# A nanobody against a DUF2283 domain-containing protein

The nanobody covers a surface of a DUF2283 domain-containing protein made up of a strand, a short stretch of helix and the neighboring loops. All structures and binding outcomes here are predictions from modeling, not measurements.

Target sequence: MKLHVVYNKDGDIVAAARVDTTAPVRIRPNADEQAGHRAADVYVPAEYHHYDLAGVCQNLKVDVKSKSPDLKPKD

Starting nanobody: EVQLVESGGGLVQPGGSLRLSCAASGSLDNVYSQAWYRQAPGKGRELVAGISRGGSTNYADSVKGRFTISRDNAKNTLYLQMNSLRPEDTAVYYCAFIIYNPPIELVAIYWGQGTLVTVSS

In silico complex, binder last:
Amino acid sequence: MKLHVVYNKDGDIVAAARVDTTAPVRIRPNADEQAGHRAADVYVPAEYHHYDLAGVCQNLKVDVKSKSPDLKPKD
Amino acid sequence: EVQLVESGGGLVQPGGSLRLSCAASGSLDNVYSQAWYRQAPGKGRELVAGISRGGSTNYADSVKGRFTISRDNAKNTLYLQMNSLRPEDTAVYYCAFIIYNPPIELVAIYWGQGTLVTVSS
């Protein structure tokens, strides 16, 4: 399960789209550079694969302290 | 576009109560869930309470029995009733509206600007 996520400087998700779909229309949210947002492609950890996209975004954040962006649980 | 304005924060003594409000405006047709988060200085933003489209609620263990999330859909307003407040509840509190239509594999999370709650003697 692969996502394109837009997140703020602290790793809080502001938008996400699923990018491993075969849907005829693919939507990728843009990072608002004026707001200091960043974007990355990330994989959802296996223990969260039972969540829908909204559940993933509600429970996970981007780990901005690691060498590459990964999803981690919110505190 | 969704705009969120939090209110109701302030200074309160331990054991006190506050009620936070989050007034929403804009394109509210696809609200999937709503939540309150908080962020203490130097820490990450944590989930405090959530409410689903169907009305099911969930709470962080640290606030269960003390905080109650509710909403008034006619006013597009989300509430957090905070009772038995403790110094460790001191934080900026943010409301969030999660926009998601499942056939469209896109989520947007709108955040408010935050309201400060300080619990101190």

Numbering is sequential along each chain, not an antibody scheme. Initially, the binder's CDR3 pairs its backbone with target Val14, Ala16 and Arg18 and lays side chains against the helix at Leu53, Ala54 and Cys57. CDR1 also meets the helix, while framework residues reach target Asp12, Ile13, Gln58 and Lys74. Each variant is built on the running best and compared with it.

## Isoleucine 109 to leucine

Binder Ile109, in CDR3, rests against target Ile13, Val14 and Cys57 and shares a backbone hydrogen bond with Val14. With leucine here, predicted affinity is lower than for the running best. No reliable complex emerges, which suggests that isoleucine's beta-branched shape suits this strand-like segment.

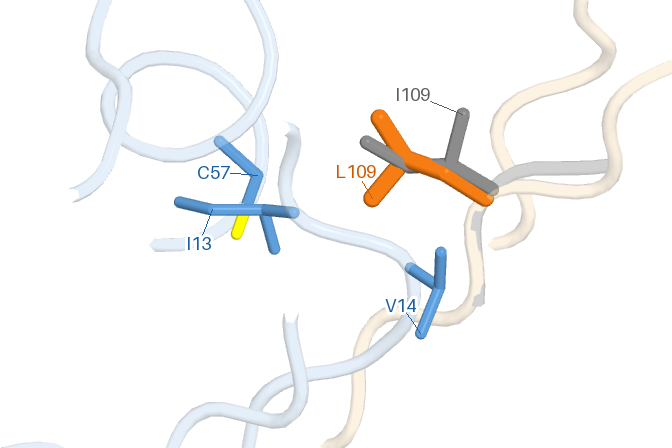
Isoleucine 109 to leucine beside Ile13, Val14 and Cys57, with the old side chain gray, the new one orange and target residues blue. Here and below, any dashes link polar atoms that lie close in one sampled model; the discussion ignores those that don't recur across predictions.

## Isoleucine 98 to leucine

Binder Ile98, in CDR3, only grazes target Ala54. The leucine variant's predicted affinity rises above the running best. Leu98 nestles against target Ala54, Cys57 and Gln58, probably because branching farther from the backbone puts its methyl groups within reach of the helix. The mutation is carried forward.

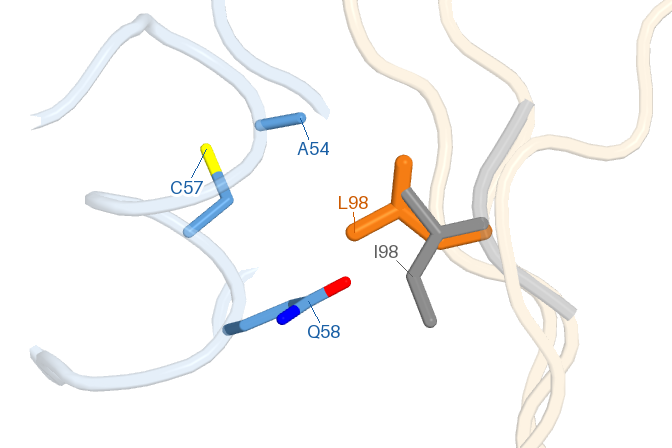
Isoleucine 98 to leucine beside target Ala54, Cys57 and Gln58.

## Tyrosine 32 to leucine

Binder Tyr32, in CDR1, lies against target Ala54. Taken on its own, leucine is predicted to disfavor binding. It touches target Ala54 and Gln58, but the nanobody shifts. Binder Leu98 gains target Val14, while Ser33, Tyr37 and Arg45 lose contacts with target Gln58, Lys74 and Asp12, respectively. The aromatic ring may help seat the binder.

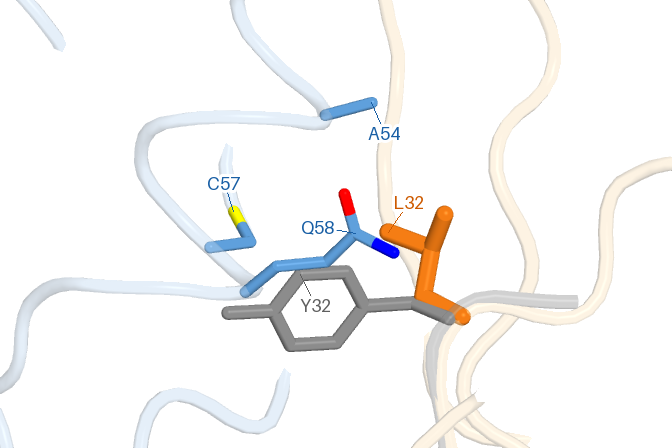
Tyrosine 32 to leucine near target Ala54, Cys57 and Gln58, with the old binder laid onto the new pose.

## Leucine 98 to phenylalanine and glutamate 105 to tyrosine

Binder Leu98 contacts target Ala54, Cys57 and Gln58, while Glu105, also in CDR3, lies along target Arg18 and pairs with its backbone. With both made aromatic, the nanobody is predicted to be a far looser binder than the running best. Its placement is uncertain. Crowding or the lost charge could be responsible, but the two mutations cannot be separated.

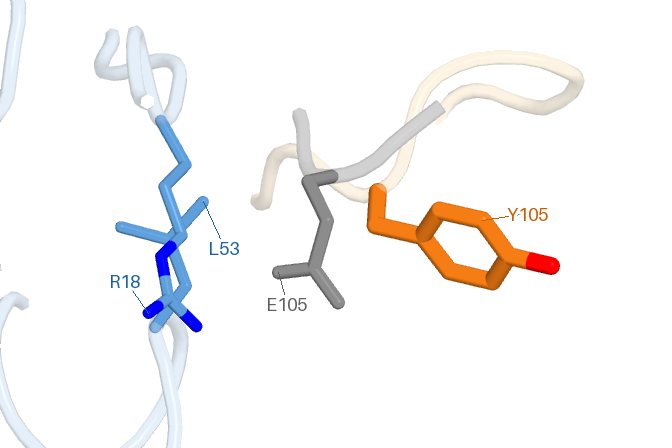
Glutamate 105 to tyrosine near target Arg18 and Leu53, with the variant laid onto the earlier pose.

## Leucine 106 to tryptophan and isoleucine 109 to valine

In CDR3, binder Leu106 touches target Ala17 and Pro29, and Ile109 touches target Ile13, Val14 and Cys57. Against the running best, the tryptophan and valine variant is expected to bind far more weakly. No dependable arrangement is found. Tryptophan adds bulk and valine removes a carbon from a packed site, and either could be the cause.

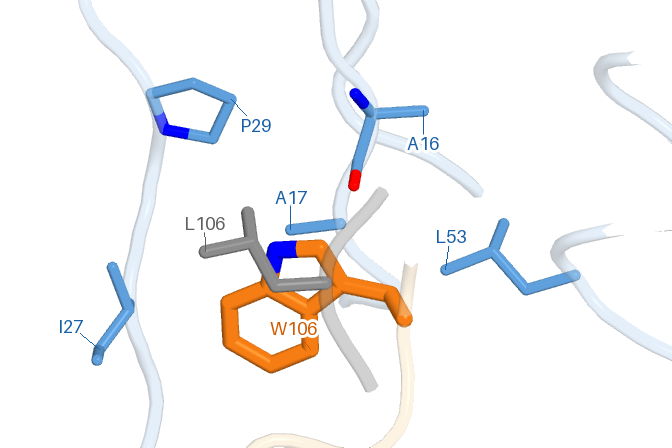
Leucine 106 to tryptophan near target Ala17, Ile27 and Pro29, with the variant laid onto the earlier pose.

## Glutamate 105 to leucine

Binder Glu105 meets target Arg18 through packing and a backbone hydrogen bond. In the modeled complex, the leucine variant binds far less favorably than the running best and has no well-defined position. Leucine could still make the backbone bond, so the likelier loss is the negative charge next to the arginine.

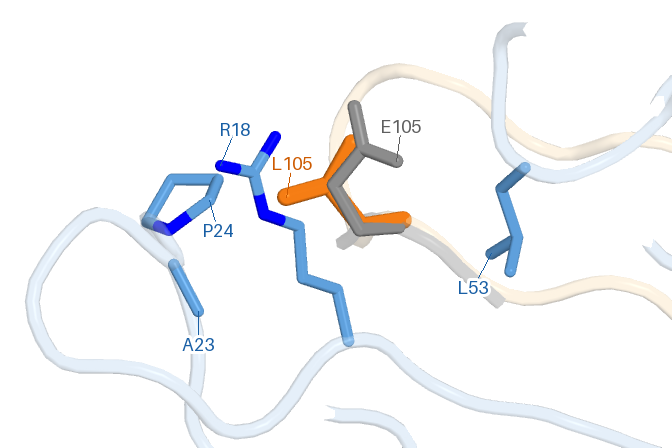
Glutamate 105 to leucine near target Arg18, Ala23 and Pro24.

## Serine 33 to tyrosine

Binder Ser33, in CDR1, hydrogen-bonds to target Gln58. With tyrosine here, predicted affinity is far lower than for the running best. The nanobody docks differently, and Tyr33 makes no lasting target contact. The ring probably does not fit where the small serine sits.

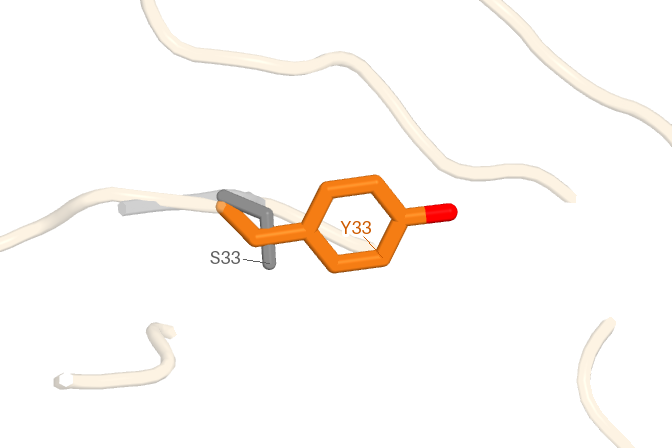
Serine 33 to tyrosine, with the old binder laid onto the new pose and no target residue close enough to draw.

## Proline 103 to valine and alanine 108 to tyrosine

In CDR3, binder Pro103 has no persistent target contact, and Ala108 only brushes target Val14 and Ala15. With valine and tyrosine in their places, predicted affinity climbs above the running best.

Tyr108 lies against target Ala15 and Pro29, while Val103 just reaches target Ala23. Binder Ile104 gains target Val25, and Glu105 forms a salt bridge with target Arg18, although binder Val107 loses target Ala54. The ring may cover open nonpolar surface, and removing proline may let the loop settle, but neither mutation can be credited alone. Both are carried forward.

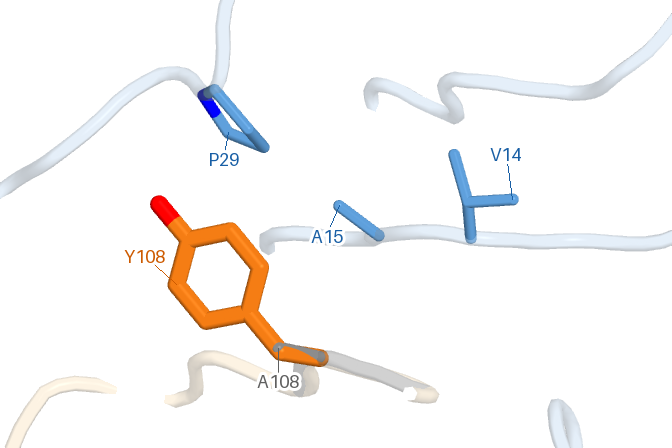
Alanine 108 to tyrosine beside target Val14, Ala15 and Pro29.

## Leucine 98 to isoleucine

Binder Leu98 sits against target Ala54, Cys57 and Gln58. Restoring isoleucine is predicted to disfavor binding. Ile98 only skims Ala54 and Gln58, though binder Val107 regains target Ala54. Since the two residues are isomers, side-chain shape again appears to be what counts.

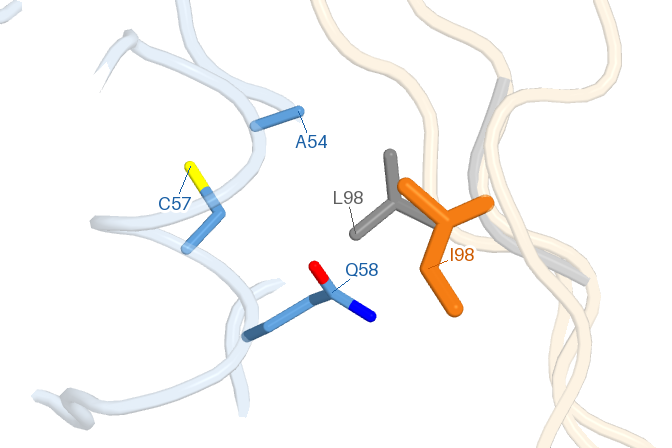
Leucine 98 to isoleucine beside target Ala54, Cys57 and Gln58.

## Leucine 106 to phenylalanine

Binder Leu106 now contacts target Ile27 and Pro29. The phenylalanine variant is predicted to be a far looser binder than the running best. Phe106 keeps both contacts and adds target Ala17, but binder Tyr108 trades target Pro29 for Val14, and binder Ile109 loses target Cys57. The ring seems to fit at its neighbors' expense.

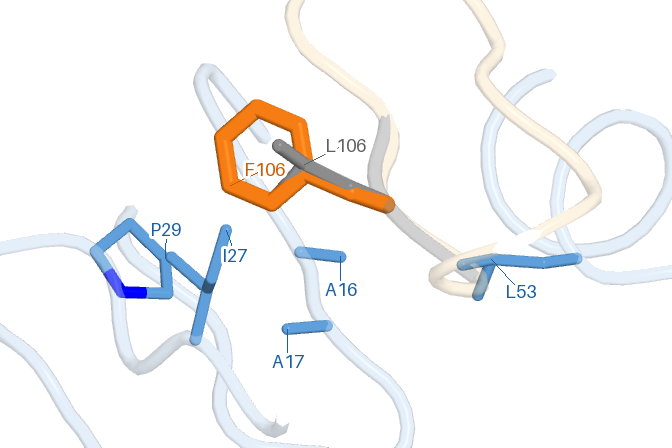
Leucine 106 to phenylalanine near target Ala17, Ile27 and Pro29.

## Leucine 106 to glutamate

Binder Leu106 rests on the nonpolar side chains of target Ile27 and Pro29. Against the running best, the glutamate variant is expected to bind far more weakly. The model cannot place it reliably, plausibly because burying a charge in this hydrophobic patch is costly.

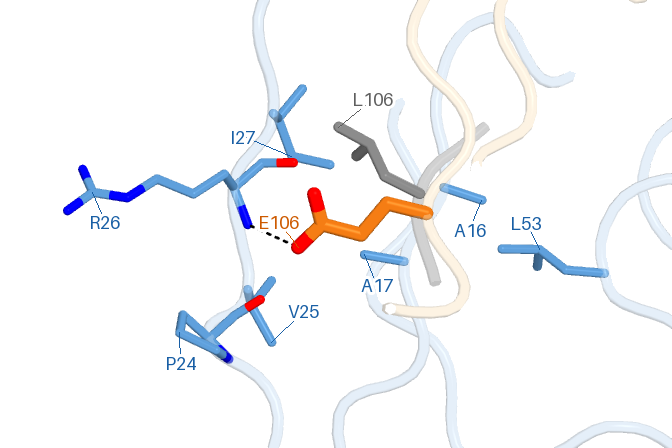
Leucine 106 to glutamate near target Ala17, Val25, Arg26 and Ile27.

## Valine 107 to tryptophan

Binder Val107, in CDR3, pairs its backbone with target Ala16 and contacts target Leu53 and Cys57. In modeling, the tryptophan variant binds far less favorably than the running best. No convincing complex forms, and the space between strand and helix is probably too small for an indole ring.

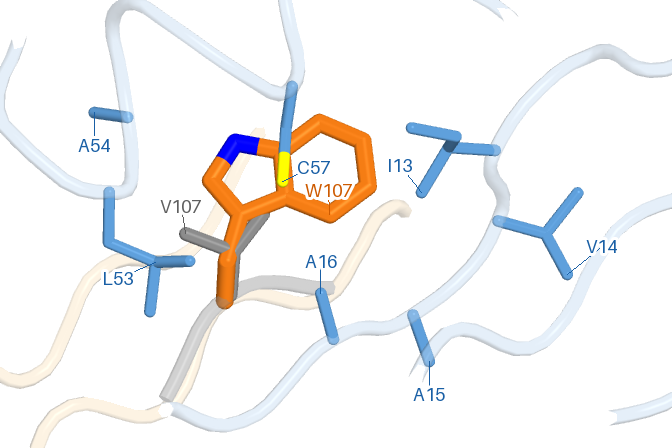
Valine 107 to tryptophan near target Ala16, Leu53, Ala54 and Cys57.

## Isoleucine 104 to asparagine

Binder Ile104, in CDR3, leans on target Val25. With asparagine here, predicted affinity is far lower than for the running best. The docking becomes uncertain, suggesting that a polar amide cannot replace the hydrophobic contact with this target loop.

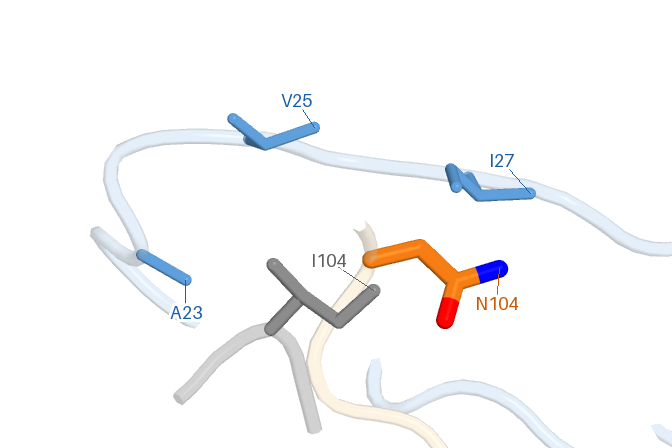
Isoleucine 104 to asparagine near target Ala23, Val25 and Ile27, with the variant laid onto the earlier pose.

## Aspartate 29 to isoleucine

Binder Asp29, in CDR1, makes no sustained contact with the target. The isoleucine variant's predicted affinity rises above the running best. Ile29 makes none either, and although binder Trp111 now touches target Asp12, the contacts do not explain the gain. The mutation is carried forward.

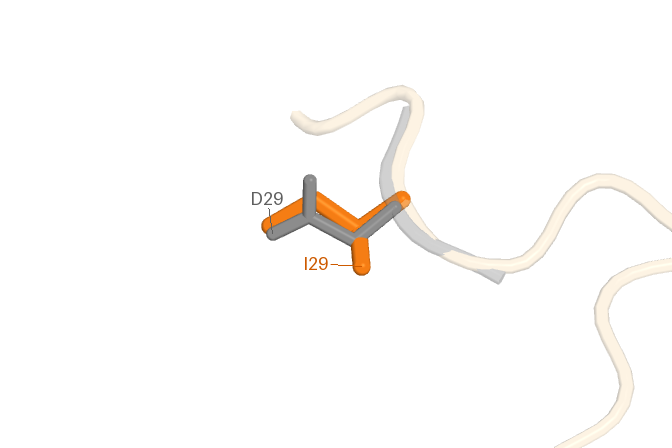
Aspartate 29 to isoleucine, with no target residue close enough to draw.

## Glutamate 105 to lysine and valine 107 to arginine

Binder Glu105 now has packing, backbone pairing and a salt bridge with target Arg18, plus a hydrogen bond to target Thr21. Binder Val107 meets target Ala16, Leu53 and Cys57. Together, lysine and arginine are predicted to strongly disfavor binding. No trustworthy complex results. Lysine may repel Arg18, and arginine brings bulk and charge to a nonpolar site, but their separate effects are unknown.

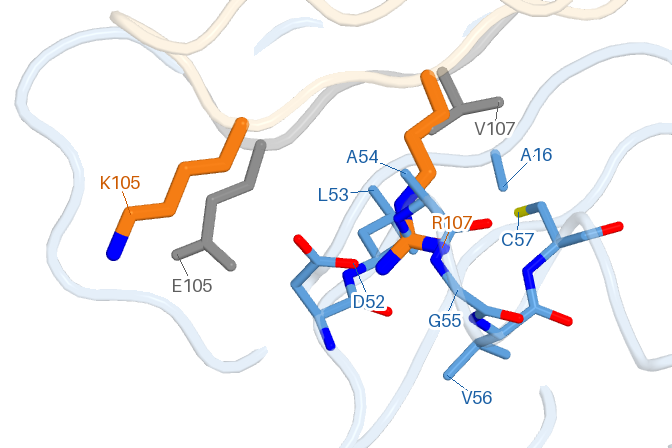
Valine 107 to arginine and glutamate 105 to lysine, with target Ala16, Leu53 and Cys57 drawn and the variant laid onto the earlier pose.

## Tyrosine 32 to isoleucine

Binder Tyr32 still lies against target Ala54. The isoleucine variant is predicted to be a looser binder than the running best. Ile32 hardly reaches Ala54, and binder Leu98, Tyr100 and Trp111 lose contacts with target Ala54, Asp52 and Asp12, respectively. As with leucine, a smaller aliphatic group seems to support the surrounding interface less well.

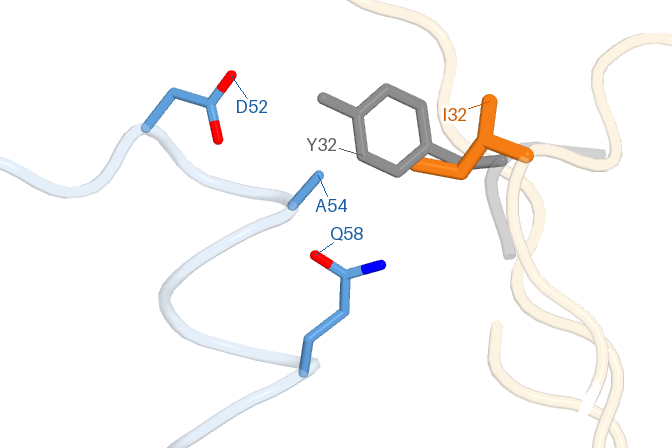
Tyrosine 32 to isoleucine near target Asp52, Ala54 and Gln58.

## Tyrosine 100 to arginine

Binder Tyr100, in CDR3, covers target Asp52, Leu53 and Ala54. Against the running best, the arginine variant is expected to bind far more weakly. Arg100 forms a salt bridge with Asp52, and binder Tyr37 gains a hydrogen bond to the target Gln58 backbone. However, the ring's packing disappears, binder Leu98 loses target Cys57, and binder Glu105 loses target Thr21. An exposed charge pair apparently cannot make up for these losses.

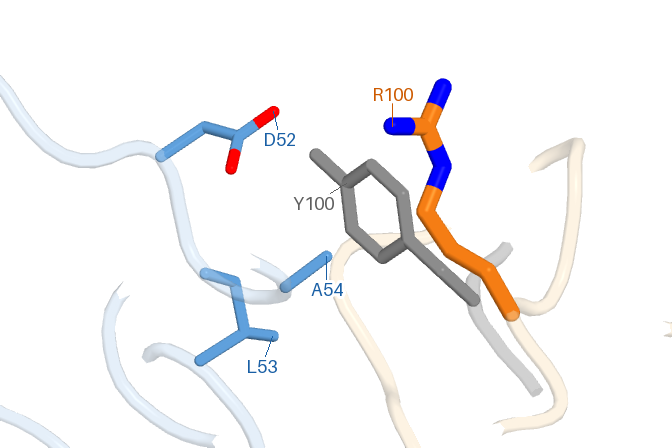
Tyrosine 100 to arginine beside target Asp52, Leu53 and Ala54.

## Valine 107 to proline

Binder Val107 hydrogen-bonds to the backbone of target Ala16 and touches target Leu53 and Cys57. In modeling, the proline variant binds far less favorably than the running best, with no settled position. Proline lacks an amide hydrogen and restricts the backbone, which likely disrupts the strand pairing.

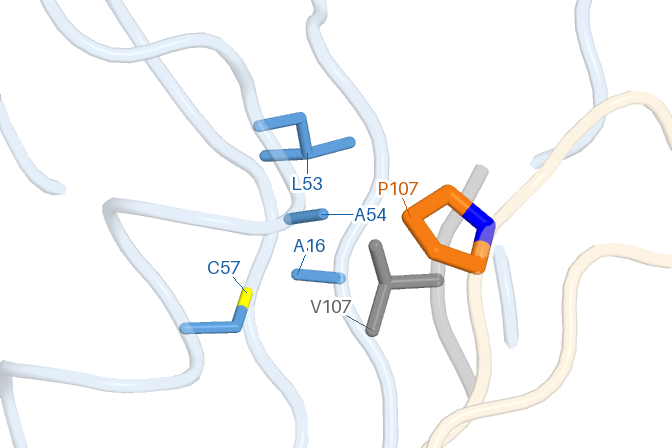
Valine 107 to proline near target Ala16, Leu53 and Cys57, with the variant laid onto the earlier pose.

## Valine 107 to serine

Binder Val107 combines backbone pairing at target Ala16 with nonpolar contact at target Leu53 and Cys57. With serine here, predicted affinity is far lower than for the running best, and the complex is poorly defined. Serine can still pair its backbone, so the site probably also needs valine's hydrophobic bulk.

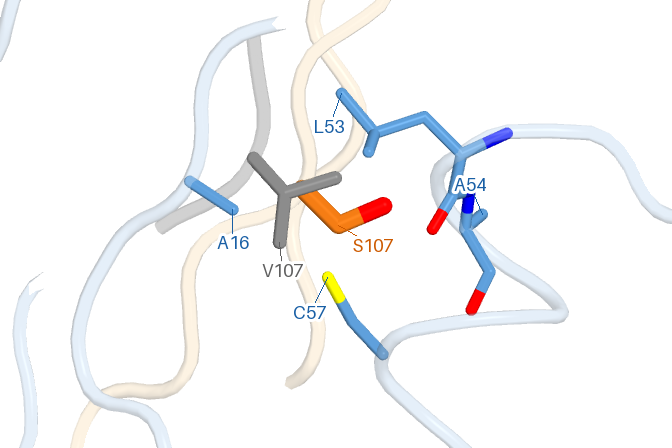
Valine 107 to serine near target Ala16, Leu53 and Cys57, with the variant laid onto the earlier pose.

## The overall best design

The best design carries aspartate 29 to isoleucine, isoleucine 98 to leucine, proline 103 to valine and alanine 108 to tyrosine. It is predicted to bind far better than the starting nanobody, with a confidently modeled interface.

Final nanobody: EVQLVESGGGLVQPGGSLRLSCAASGSLINVYSQAWYRQAPGKGRELVAGISRGGSTNYADSVKGRFTISRDNAKNTLYLQMNSLRPEDTAVYYCAFLIYNPVIELVYIYWGQGTLVTVSS

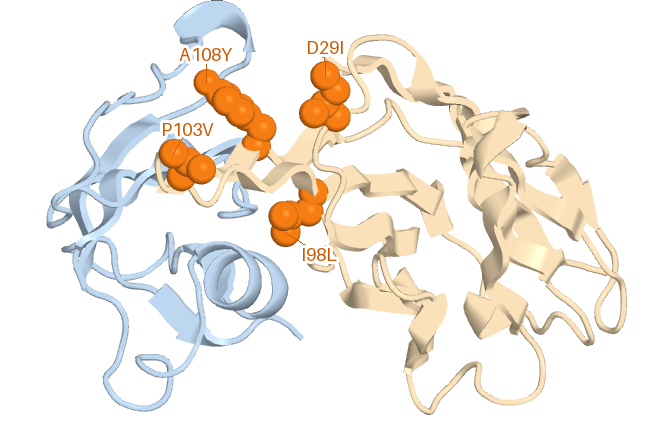
The final complex, with the target pale blue, the binder pale orange and side chains that differ from the start as orange spheres.

## What this target wants from a binder

The predictions favor a CDR3 that extends the target's strand, with binder Glu105, Val107 and Ile109 pairing with target Arg18, Ala16 and Val14. Position 105 suits an acid that can reach Arg18 and Thr21. Positions 107 and 109 suit beta-branched hydrophobes, valine and isoleucine respectively, both touching target Cys57.

Along the target helix, they favor leucine at binder position 98, tyrosines at 32 and 100, and the small serine at 33 over tyrosine. The target's nonpolar patch around Ile27 and Pro29 suits binder Ile104 and Leu106, with Tyr108 alongside, favored together with Val103. Binder Ile29 helps for no evident reason. Framework Tyr37, Arg45 and Trp111, never varied, hold target Lys74, Asp12 and Ile13.

The predictions argue against polar or charged groups at the hydrophobic positions, large rings at 106 and 107, proline in the paired strand, loss of the acid at 105, and trading Tyr100's packing for a salt bridge.